# Designing an antibody Fv against tick dihydrofolate reductase

Target, dihydrofolate reductase from Ixodoidea: MCPGVQESLQFFAIAAMCQNRGIGVLNTLPWRLKKEMAYFSRITSEAAEGKSNAVVMGRNTWDSIPPKYKPLPGRVNVVVSRTLDKVPDGHHVARSFSDALSLIQPLVDGGQVDKTFVVGGAQVYREALADPRCTRVYLTEIDADFDCDVFFPELEPGQFQLVQEEGVPQEVQTEGDLTYRFNVYQRISSGSA

Starting Fv, with VH and VL each numbered sequentially: VH: QVQLVQSGAEVKKPGASVKVSCKASGYDIRVFELNWMRQAPGQGLEWMGWIRPNTGSTTYADKFQGRVTFTLDTSISTAYMELSRLRSDDTAVYYCARSLNTLLVYSWGLGIWGQGTLVTVSS VL: DVVMTQSPLSLPVTLGQPASISCRSSQSLDFPDGQIPLHWYLQKPGQSPQLLIYLAEVRESGVPDRFSGSGSGTDFTLKISRVEAEDVGVYYCMQSLDDPYTFGQGTKLEIK

Computed backbone of the complex, before any changes:
């Protein structure tokens, strides 16, 4: 941590998208990729010993999760919604994306939360990518087109670059007739040197 | 509403082929895998395979490999199952069904079923 | 292939009484992320199957809360807290962890 830095909380986005940037249709996924779902669970769950990660999601994404599987286990769930009344104890509702980050900051400072991941949907991704504190994007890119009604925002040219991360497979993945890659993009810092 | 509507009952002789249609409405048929099952009279359900519409890829259960073909006509939102070299023990009700998936959790349950198509194979 | 075994195969029940159906798989259905792709269907007389419970425990929309599912690994149970006349039919479990998807033999529930 650098003295004098105003942005102590860094966070990440994670998504899977097809070639037309689709991420969902009718609040469902148009593909079935078991290894990709296991990867999502691992990346968002692996945290420093004694800590948990946080996941930030919009109301529609929260509502899409079957009751047994929400809150997502082993992670602090933060739901961005103006209208959702409450979530189970130990998880949070924030009235805006900015409020979600402000809520998570003391959890990070207090040693409860390690990493923070934005997990959807499209509006929350758009707000996340616009924030310079979003330093990495974990983006599974599927080599097929699907008709979708929800899309991942374009990464602006010059904002992010493809990187390699230890523990993220670099080879092409194959499941049935689909191929895909686990790509990791690092924000190109224009911060004070 | 999302629904799957199948073609009407058929009577066939041994050695013939049958082609059952499954028309989707209320969603884009190209989006989700479509599964085929059958049920012989008085028997349980048997999975025959699936088709992935966006790629045309198919998987057939070993029992049906070489006799069954799944195809798709997206222009009329219709899937087809064709079973060739019919035998009397192919007499069954044939069903199409679509998987139920969510954004962050795969259910893989068969949430939407067609009404079924009786195929009778008799001399 | 994953073999699914149901018991009992025939289940006569007095109206208003509870019912319980067992399903056992030849291998664990637990998925690494905690999902359990085990599903329950009801086929009423003369109808196509309808999804009741998915992912072992989640009721499908519109399914009465007297239906519940439980289990993990290889052992699963469907319970009906109070059987009604409309519950008559054949109940199937199905796994969708591996191809081929496989069904149990079915449990015929009847009012005695």
């Amino acid at each position: 941590m650098c003295p004098g830095v105003q942005e102590s909380l860094q966070f990440f986005a994670i998504a899977a998208m097809c070639q037309n940037r689709g991420i969902g249709v009718l609040n469902t996924l148009p593909w079935r990729l078991k290894k990709e779902m296991a990867y999502f669970s691992r990346i968002t769950s692996e945290a420093a010993e004694g800590k948990s990660n946080a996941v930030v999601m919009g109301r529609n994404t929260w509502d899409s999760i079957p009751p047994k599987y929400k809150p997502l286990p082993g992670r602090v769930n933060v739901v961005v919604s103006r209208t959702l009344d409450k979530v189970p104890d130990g998880h949070h509702v924030a009235r805006s994306f900015s409020d979600a980050l402000s809520l998570i900051q003391p959890l990070v400072d207090g040693g409860q939360v390690d990493k923070t991941f934005v997990v959807g949907g499209a509006q929350v991704y758009r707000e996340a990518l616009a924030d310079p504190r979003c330093t990495r994007v974990y983006l599974t890119e599927i080599d097929a087109d699907f008709d979708c009604d929800v899309f991942f925002p374009e990464l602006e040219p010059g904002q992010f670059q493809l990187v390699q991360e230890e523990g993220v497979p670099q080879e092409v993945q194959t499941e049935g007739d689909l191929t895909y890659r686990f790509n990791v993009y690092q924000r190109i810092s224009s911060g004070s040197a | 509403q999302v629904q799957l509507v199948q073609s009407g009952a058929e009577v066939k002789k041994p050695g013939a082929s049958v082609k059952v249609s499954c028309k989707a409405s209320g969603y884009d048929i190209r989006v989700f895998e479509l599964n085929w099952m059958r049920q012989a009279p008085g028997q349980g359900l048997e999975w025959m395979g699936w088709i992935r519409p966006n790629t045309g890829s198919t998987t057939y259960a070993d029992k049906f490999q070489g006799r069954v073909t799944f195809t798709l006509d997206t222009s009329i939102s219709t899937a087809y199952m064709e079973l060739s070299r019919l035998r009397s023990d192919d007499t069954a009700v044939y069903y199409c069904a679509r998987s139920l998936n969510t954004l962050l959790v795969y259910s893989w349950g068969l949430g939407i079923w067609g009404q079924g198509t009786l195929v009778t194979v008799s001399s | 292939d994953v073999v699914m075994t149901q018991s009992p195969l025939s289940l006569p029940v007095t109206l208003g009484q509870p019912a319980s159906i067992s399903c056992r798989s030849s291998q664990s259905l637990d998925f690494p992320d905690g999902q359990i792709p085990l599903h329950w269907y009801l086929q009423k007389p003369g109808q196509s199957p309808q999804l009741l419970i998915y992912l072992a425990e989640v009721r499908e929309s519109g399914v009465p809360d007297r239906f519940s599912g439980s289990g993990s690994g290889t052992d699963f149970t469907l319970k009906i807290s109070r059987v009604e006349a409309e519950d008559v039919g054949v109940y199937y479990c199905m796994q969708s962890l591996d191809d081929p998807y496989t069904f149990g033999q079915g449990t015929k529930l009847e009012i005695k």

All structures and binding changes here come from a model's prediction of each variant's interface, not from measurement.

## 1. VH Arg30His/Asn101His/Leu103His

VH Arg30 in CDR-H1 forms a salt bridge with target Asp147. In CDR-H3, Asn101 grazes the target loop around Leu29, and Leu103 rests against it. What happens when all three become histidine?

Result: The modelled interaction gets weaker, so the starting design remains the parent. No reliable pose emerges, and the swaps' effects cannot be separated.

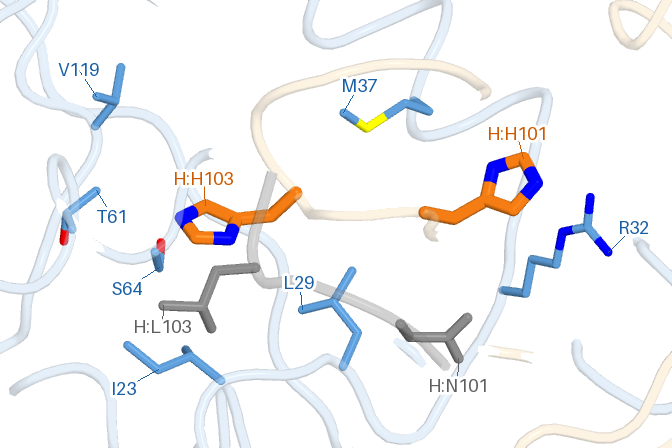
VH Asn101His/Leu103His near target Leu29, Arg32 and Ser64, with old side chains gray, new ones orange and target residues blue. These views use one predicted model apiece and draw its polar contacts as dashes; a bond that most other predictions lack is treated as absent in the text.

## 2. VL Gln35Lys

VL Gln35 in CDR-L1 lies against target Tyr69. How does lysine fare here?

Result: The modelled interaction gets much weaker. The complex cannot be placed with confidence, so a poorly tolerated positive charge is only a guess.

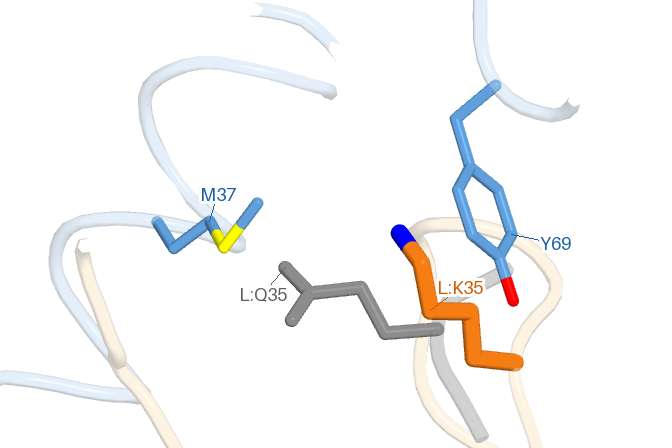
VL Gln35Lys beside target Met37 and Tyr69.

## 3. VH Leu104Phe and VL Tyr54Asn/Val58Asn

VH Leu104 in CDR-H3 sits among target Phe40, Thr61 and Ile65. VL Val58 in CDR-L2 touches target Pro66, which VL framework Tyr54 only brushes. What do these swaps do together?

Result: The modelled interaction gets stronger, and this variant becomes the parent. Phe104 keeps leucine's contacts and adds target Leu72 and Val119. VL Asn58 meets target Tyr69, which VL Asn54 skims. The ring may fill a largely hydrophobic pocket better, but no single swap can take the credit.

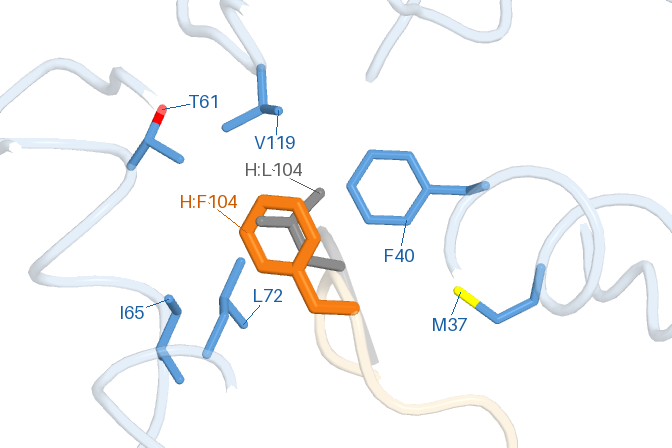
VH Leu104Phe among target Phe40, Ile65, Leu72 and Val119.

## 4. VH Phe104Ile

VH Phe104 now reaches target Phe40, Thr61, Ile65, Leu72 and Val119. What if isoleucine replaces it?

Result: A much weaker modelled interaction follows. Isoleucine keeps these neighbours except Val119, suggesting that the pocket prefers a larger, aromatic side chain.

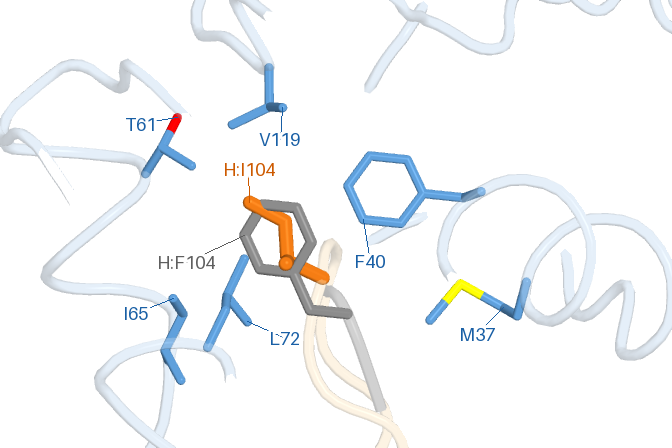
VH Phe104Ile among target Phe40, Leu72 and Val119.

## 5. VH Tyr106Val

VH Tyr106 in CDR-H3 lies along target Arg32, Leu33 and Lys34. How does the smaller valine compare?

Result: The modelled interaction is about the same, and the parent stays. Valine touches target Lys34 and Met37, so compact nonpolar packing apparently substitutes for the ring.

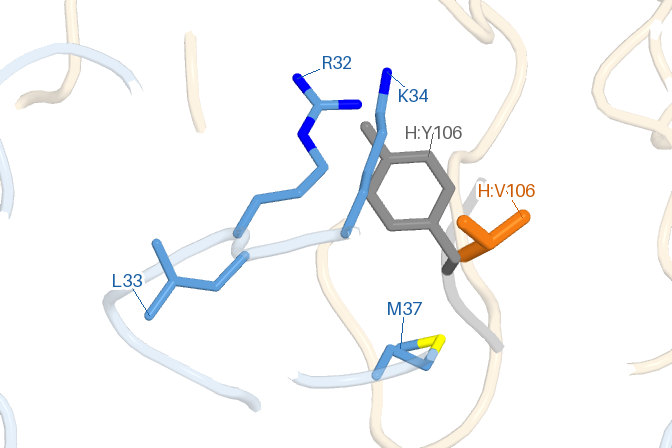
VH Tyr106Val beside target Arg32, Lys34 and Met37.

## 6. VH Trp108Gly

VH Trp108 in CDR-H3 covers target Pro66 and Tyr69. What follows when its side chain goes?

Result: The modelled interaction holds roughly steady, and the parent is kept. Glycine makes no lasting contact, but target Arg32 gains a hydrogen bond with VH Tyr106 and a salt bridge with VL Asp99, which may compensate.

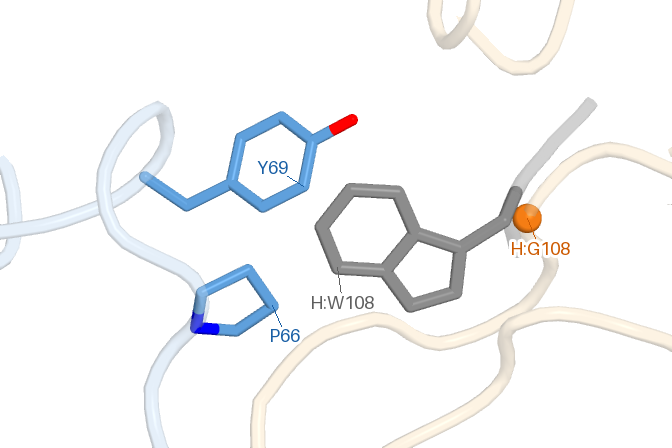
VH Trp108Gly near target Pro66 and Tyr69.

## 7. VH Arg52Gly

VH Arg52 in CDR-H2 hydrogen-bonds to the target backbone at Leu29 and Trp31, while lying against the similarly charged target Arg32. What does glycine change?

Result: The modelled interaction weakens sharply. Glycine has no stable contact, and the lost backbone bonds probably outweigh any relief from charge repulsion.

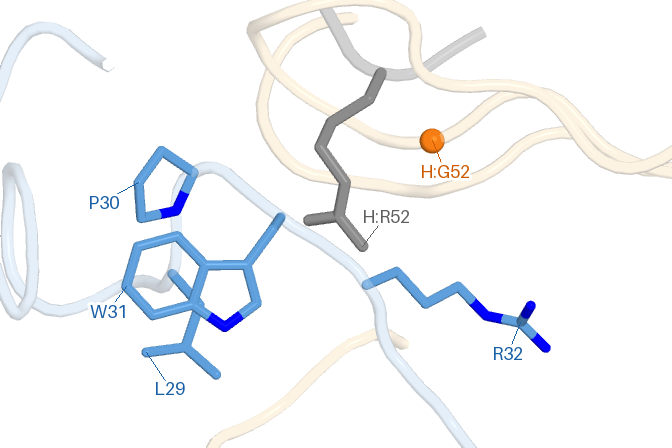
VH Arg52Gly beside target Leu29, Trp31 and Arg32.

## 8. VL Asp98Gly

VL Asp98 in CDR-L3 forms a salt bridge with target Lys34. What is the effect of glycine here?

Result: The modelled interaction becomes far weaker, with no dependable pose. Variant 5 loses this bridge harmlessly, so added loop flexibility may contribute.

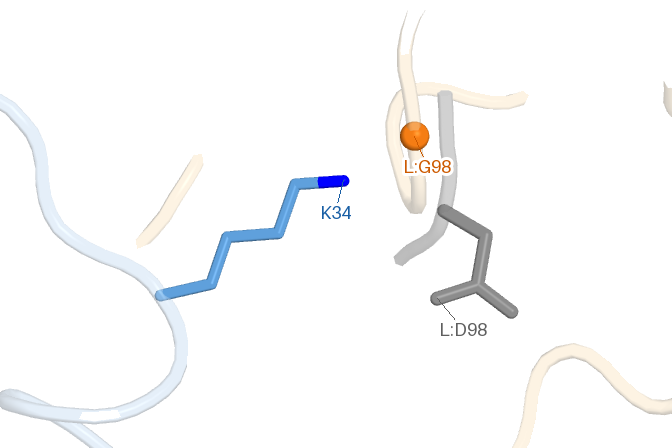
VL Asp98Gly near target Lys34.

## 9. VH Tyr106Asn

The parent's VH Tyr106 still contacts target Arg32, Leu33 and Lys34. How does asparagine do?

Result: This swap makes the modelled interaction much weaker, and the pose is uncertain. Since the similarly small valine is tolerated, the position seems to need nonpolar surface more than size.

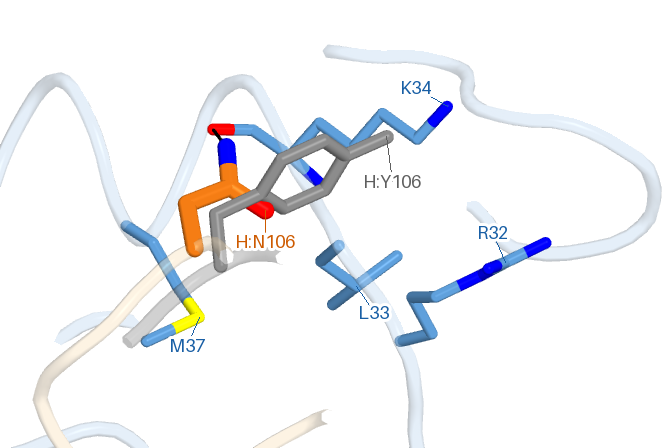
VH Tyr106Asn beside target Arg32, Leu33 and Lys34.

## 10. VH Asn101Tyr and VL Phe31Ile/Asp33Thr

VH Asn101 touches target Thr28 and hydrogen-bonds to the Leu29 backbone. In CDR-L1, VL Phe31 rests on target Met37 and Ala38, while VL Asp33 skims target Ser41, Pro73 and Arg75. What comes of swapping all three?

Result: The modelled interaction gets much weaker. Tyr101 spreads along the target from Thr28 to Met37, and Thr33 meets target Ala38, but Ile31 only grazes it. Lost aromatic packing or crowding by tyrosine could be responsible.

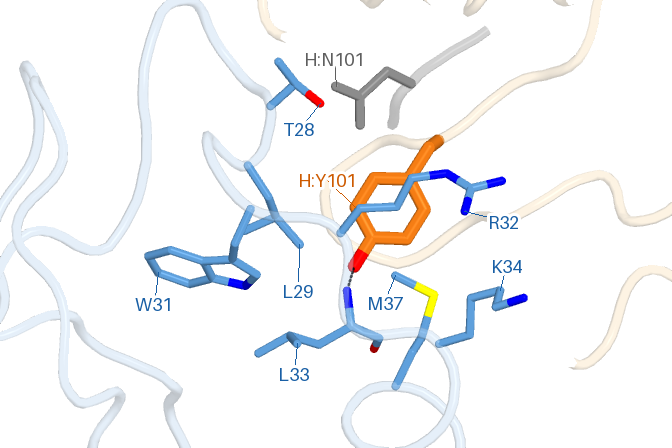
VH Asn101Tyr near target Thr28, Leu29, Trp31 and Met37.

## 11. VH Leu103Glu

VH Leu103 leans on target Leu29. What happens with glutamate?

Result: The modelled interaction is far weaker. The Leu29 contact persists, but a carboxylate probably pays a price for shedding water in these nonpolar surroundings.

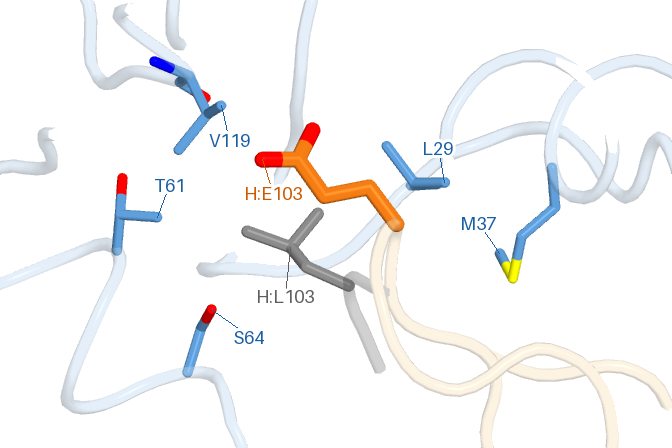
VH Leu103Glu among target Leu29, Met37 and Val119.

## 12. VH Leu103Val

How does valine compare with VH Leu103 against target Leu29?

Result: Again the modelled interaction weakens greatly. Valine still touches Leu29, so the contacts do not explain the drop. Leucine's length and shape may matter alongside its hydrophobicity.

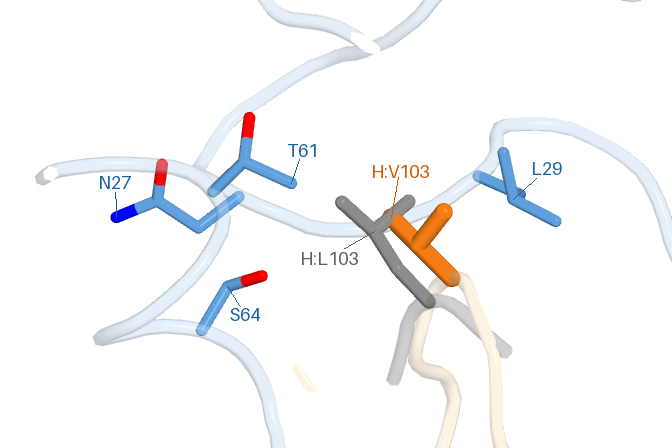
VH Leu103Val near target Leu29, Thr61 and Ser64.

## 13. VH Ser107Asn

VH Ser107 in CDR-H3 hydrogen-bonds to target Arg32. What does a larger polar residue do?

Result: The modelled interaction gets much weaker. Asparagine bonds to target Lys34 instead. Variant 6 sheds the serine's bond without cost, so extra bulk is perhaps the problem.

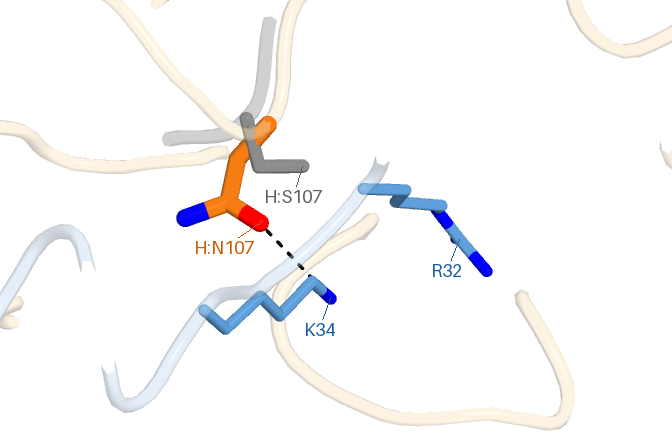
VH Ser107Asn near target Arg32 and Lys34.

## 14. VH Thr55Asn

VH Thr55 in CDR-H2 sits against target Pro30 and Phe146. How does asparagine fare in its place?

Result: The modelled interaction gets much stronger, making this variant the parent. Asn55 retains only Phe146, but neighbouring VH Asn54 now touches target Asp147 and hydrogen-bonds to its backbone. The gain may come from the loop settling differently.

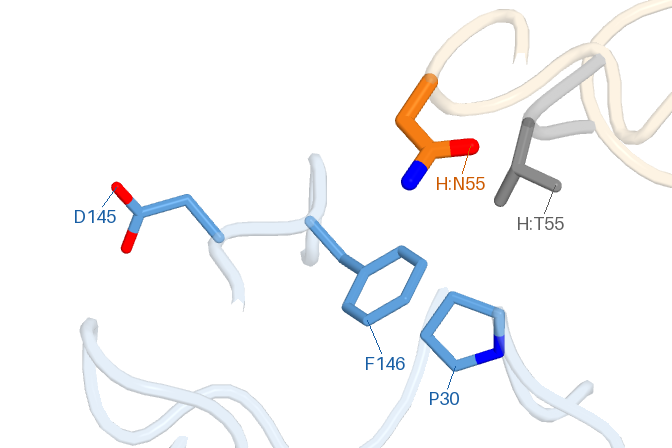
VH Thr55Asn beside target Pro30, Asp145 and Phe146.

## 15. VH Asn101Lys

VH Asn101 now touches target Leu29, and their backbones share a hydrogen bond. What does lysine change?

Result: The modelled interaction strengthens, and this variant takes over as parent. Lys101 bonds through its backbone to target Thr28 and through its side chain to the target backbone at Leu29 and Trp31. Its slender reach and terminal amine plausibly suit that loop's carbonyls.

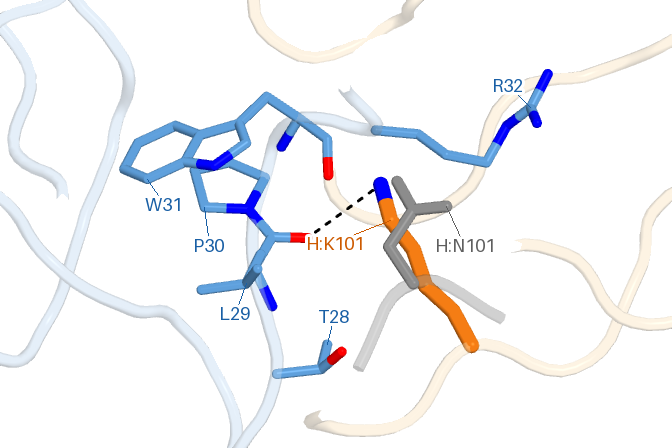
VH Asn101Lys along target Thr28, Leu29 and Trp31.

## 16. VH Thr102Pro/Ser107Arg and VL Glu57Asp

In CDR-H3, VH Thr102 touches target Pro66 and VH Ser107 bonds to target Arg32. VL Glu57 in CDR-L2 has no consistent contact. What do the combined swaps do?

Result: A far weaker modelled interaction follows, without a trustworthy pose. Proline could distort the loop, or the new arginine could repel target Arg32 and Lys34.

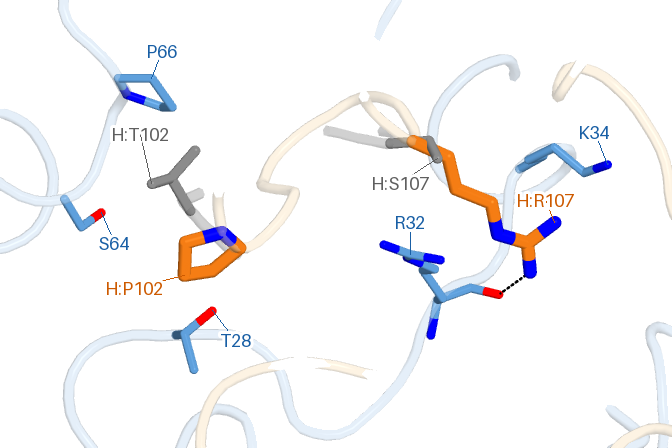
VH Thr102Pro/Ser107Arg near target Arg32, Lys34 and Pro66.

## 17. VH Thr102Pro

What happens when only VH Thr102, resting on target Pro66, becomes proline?

Result: The modelled interaction gets much weaker, and the pose stays unresolved. Proline alone suffices, perhaps because it restricts the CDR-H3 backbone and removes an amide hydrogen. The other swaps in variant 16 remain untested individually.

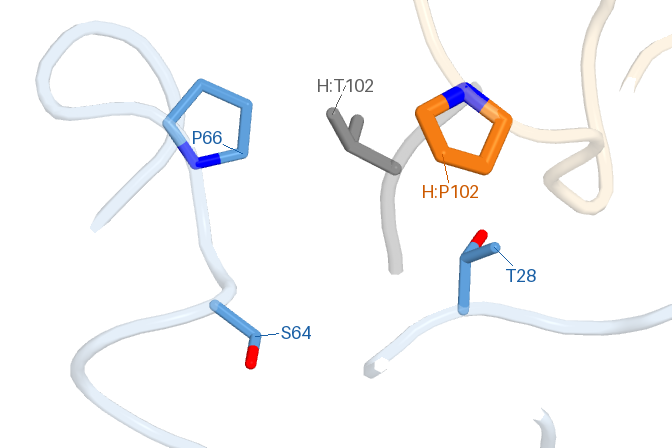
VH Thr102Pro laid onto the parent's pose, near target Thr28, Ser64 and Pro66.

## What this target wants

The best design is variant 15, carrying VH Thr55Asn/Asn101Lys/Leu104Phe and VL Tyr54Asn/Val58Asn. Its interface is confidently predicted, and its modelled interaction is much stronger than the starting design's.

Final sequence: VH: QVQLVQSGAEVKKPGASVKVSCKASGYDIRVFELNWMRQAPGQGLEWMGWIRPNNGSTTYADKFQGRVTFTLDTSISTAYMELSRLRSDDTAVYYCARSLKTLFVYSWGLGIWGQGTLVTVSS VL: DVVMTQSPLSLPVTLGQPASISCRSSQSLDFPDGQIPLHWYLQKPGQSPQLLINLAENRESGVPDRFSGSGSGTDFTLKISRVEAEDVGVYYCMQSLDDPYTFGQGTKLEIK

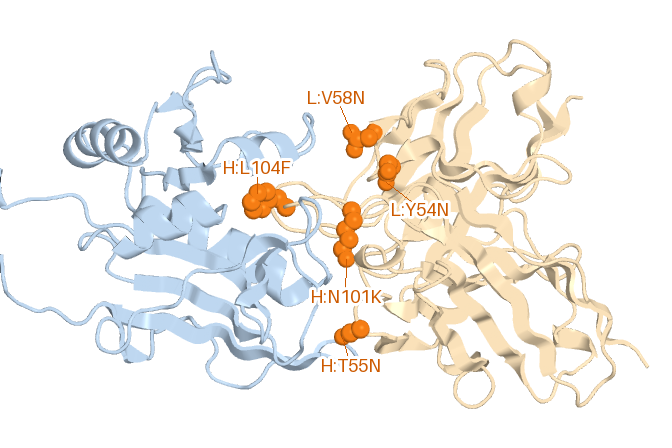
The final complex, with the target pale blue, the binder pale orange and side chains that differ from the start as orange spheres.

The predictions favor a CDR-H3 with well-fitted hydrophobic side chains: phenylalanine at VH 104 among target Phe40, Ile65 and Leu72, leucine at VH 103 against target Leu29, and nonpolar surface at VH 106. The ring of VH Trp108 appears dispensable.

They also favor hydrogen bonds to the target backbone, with lysine at VH 101 reaching the Leu29 loop and asparagine at VH 55 apparently helping VH Asn54 engage target Asp147. Among the residues to keep, VH Arg52 ends up paired with target Asp177, VL Asp98 with target Lys34, and the neutral VL Gln35 with target Tyr69.

The predictions argue against proline at VH 102, glutamate or valine at VH 103, isoleucine at VH 104, asparagine at VH 106 or 107, lysine at VL 35, and glycine at VH 52 or VL 98.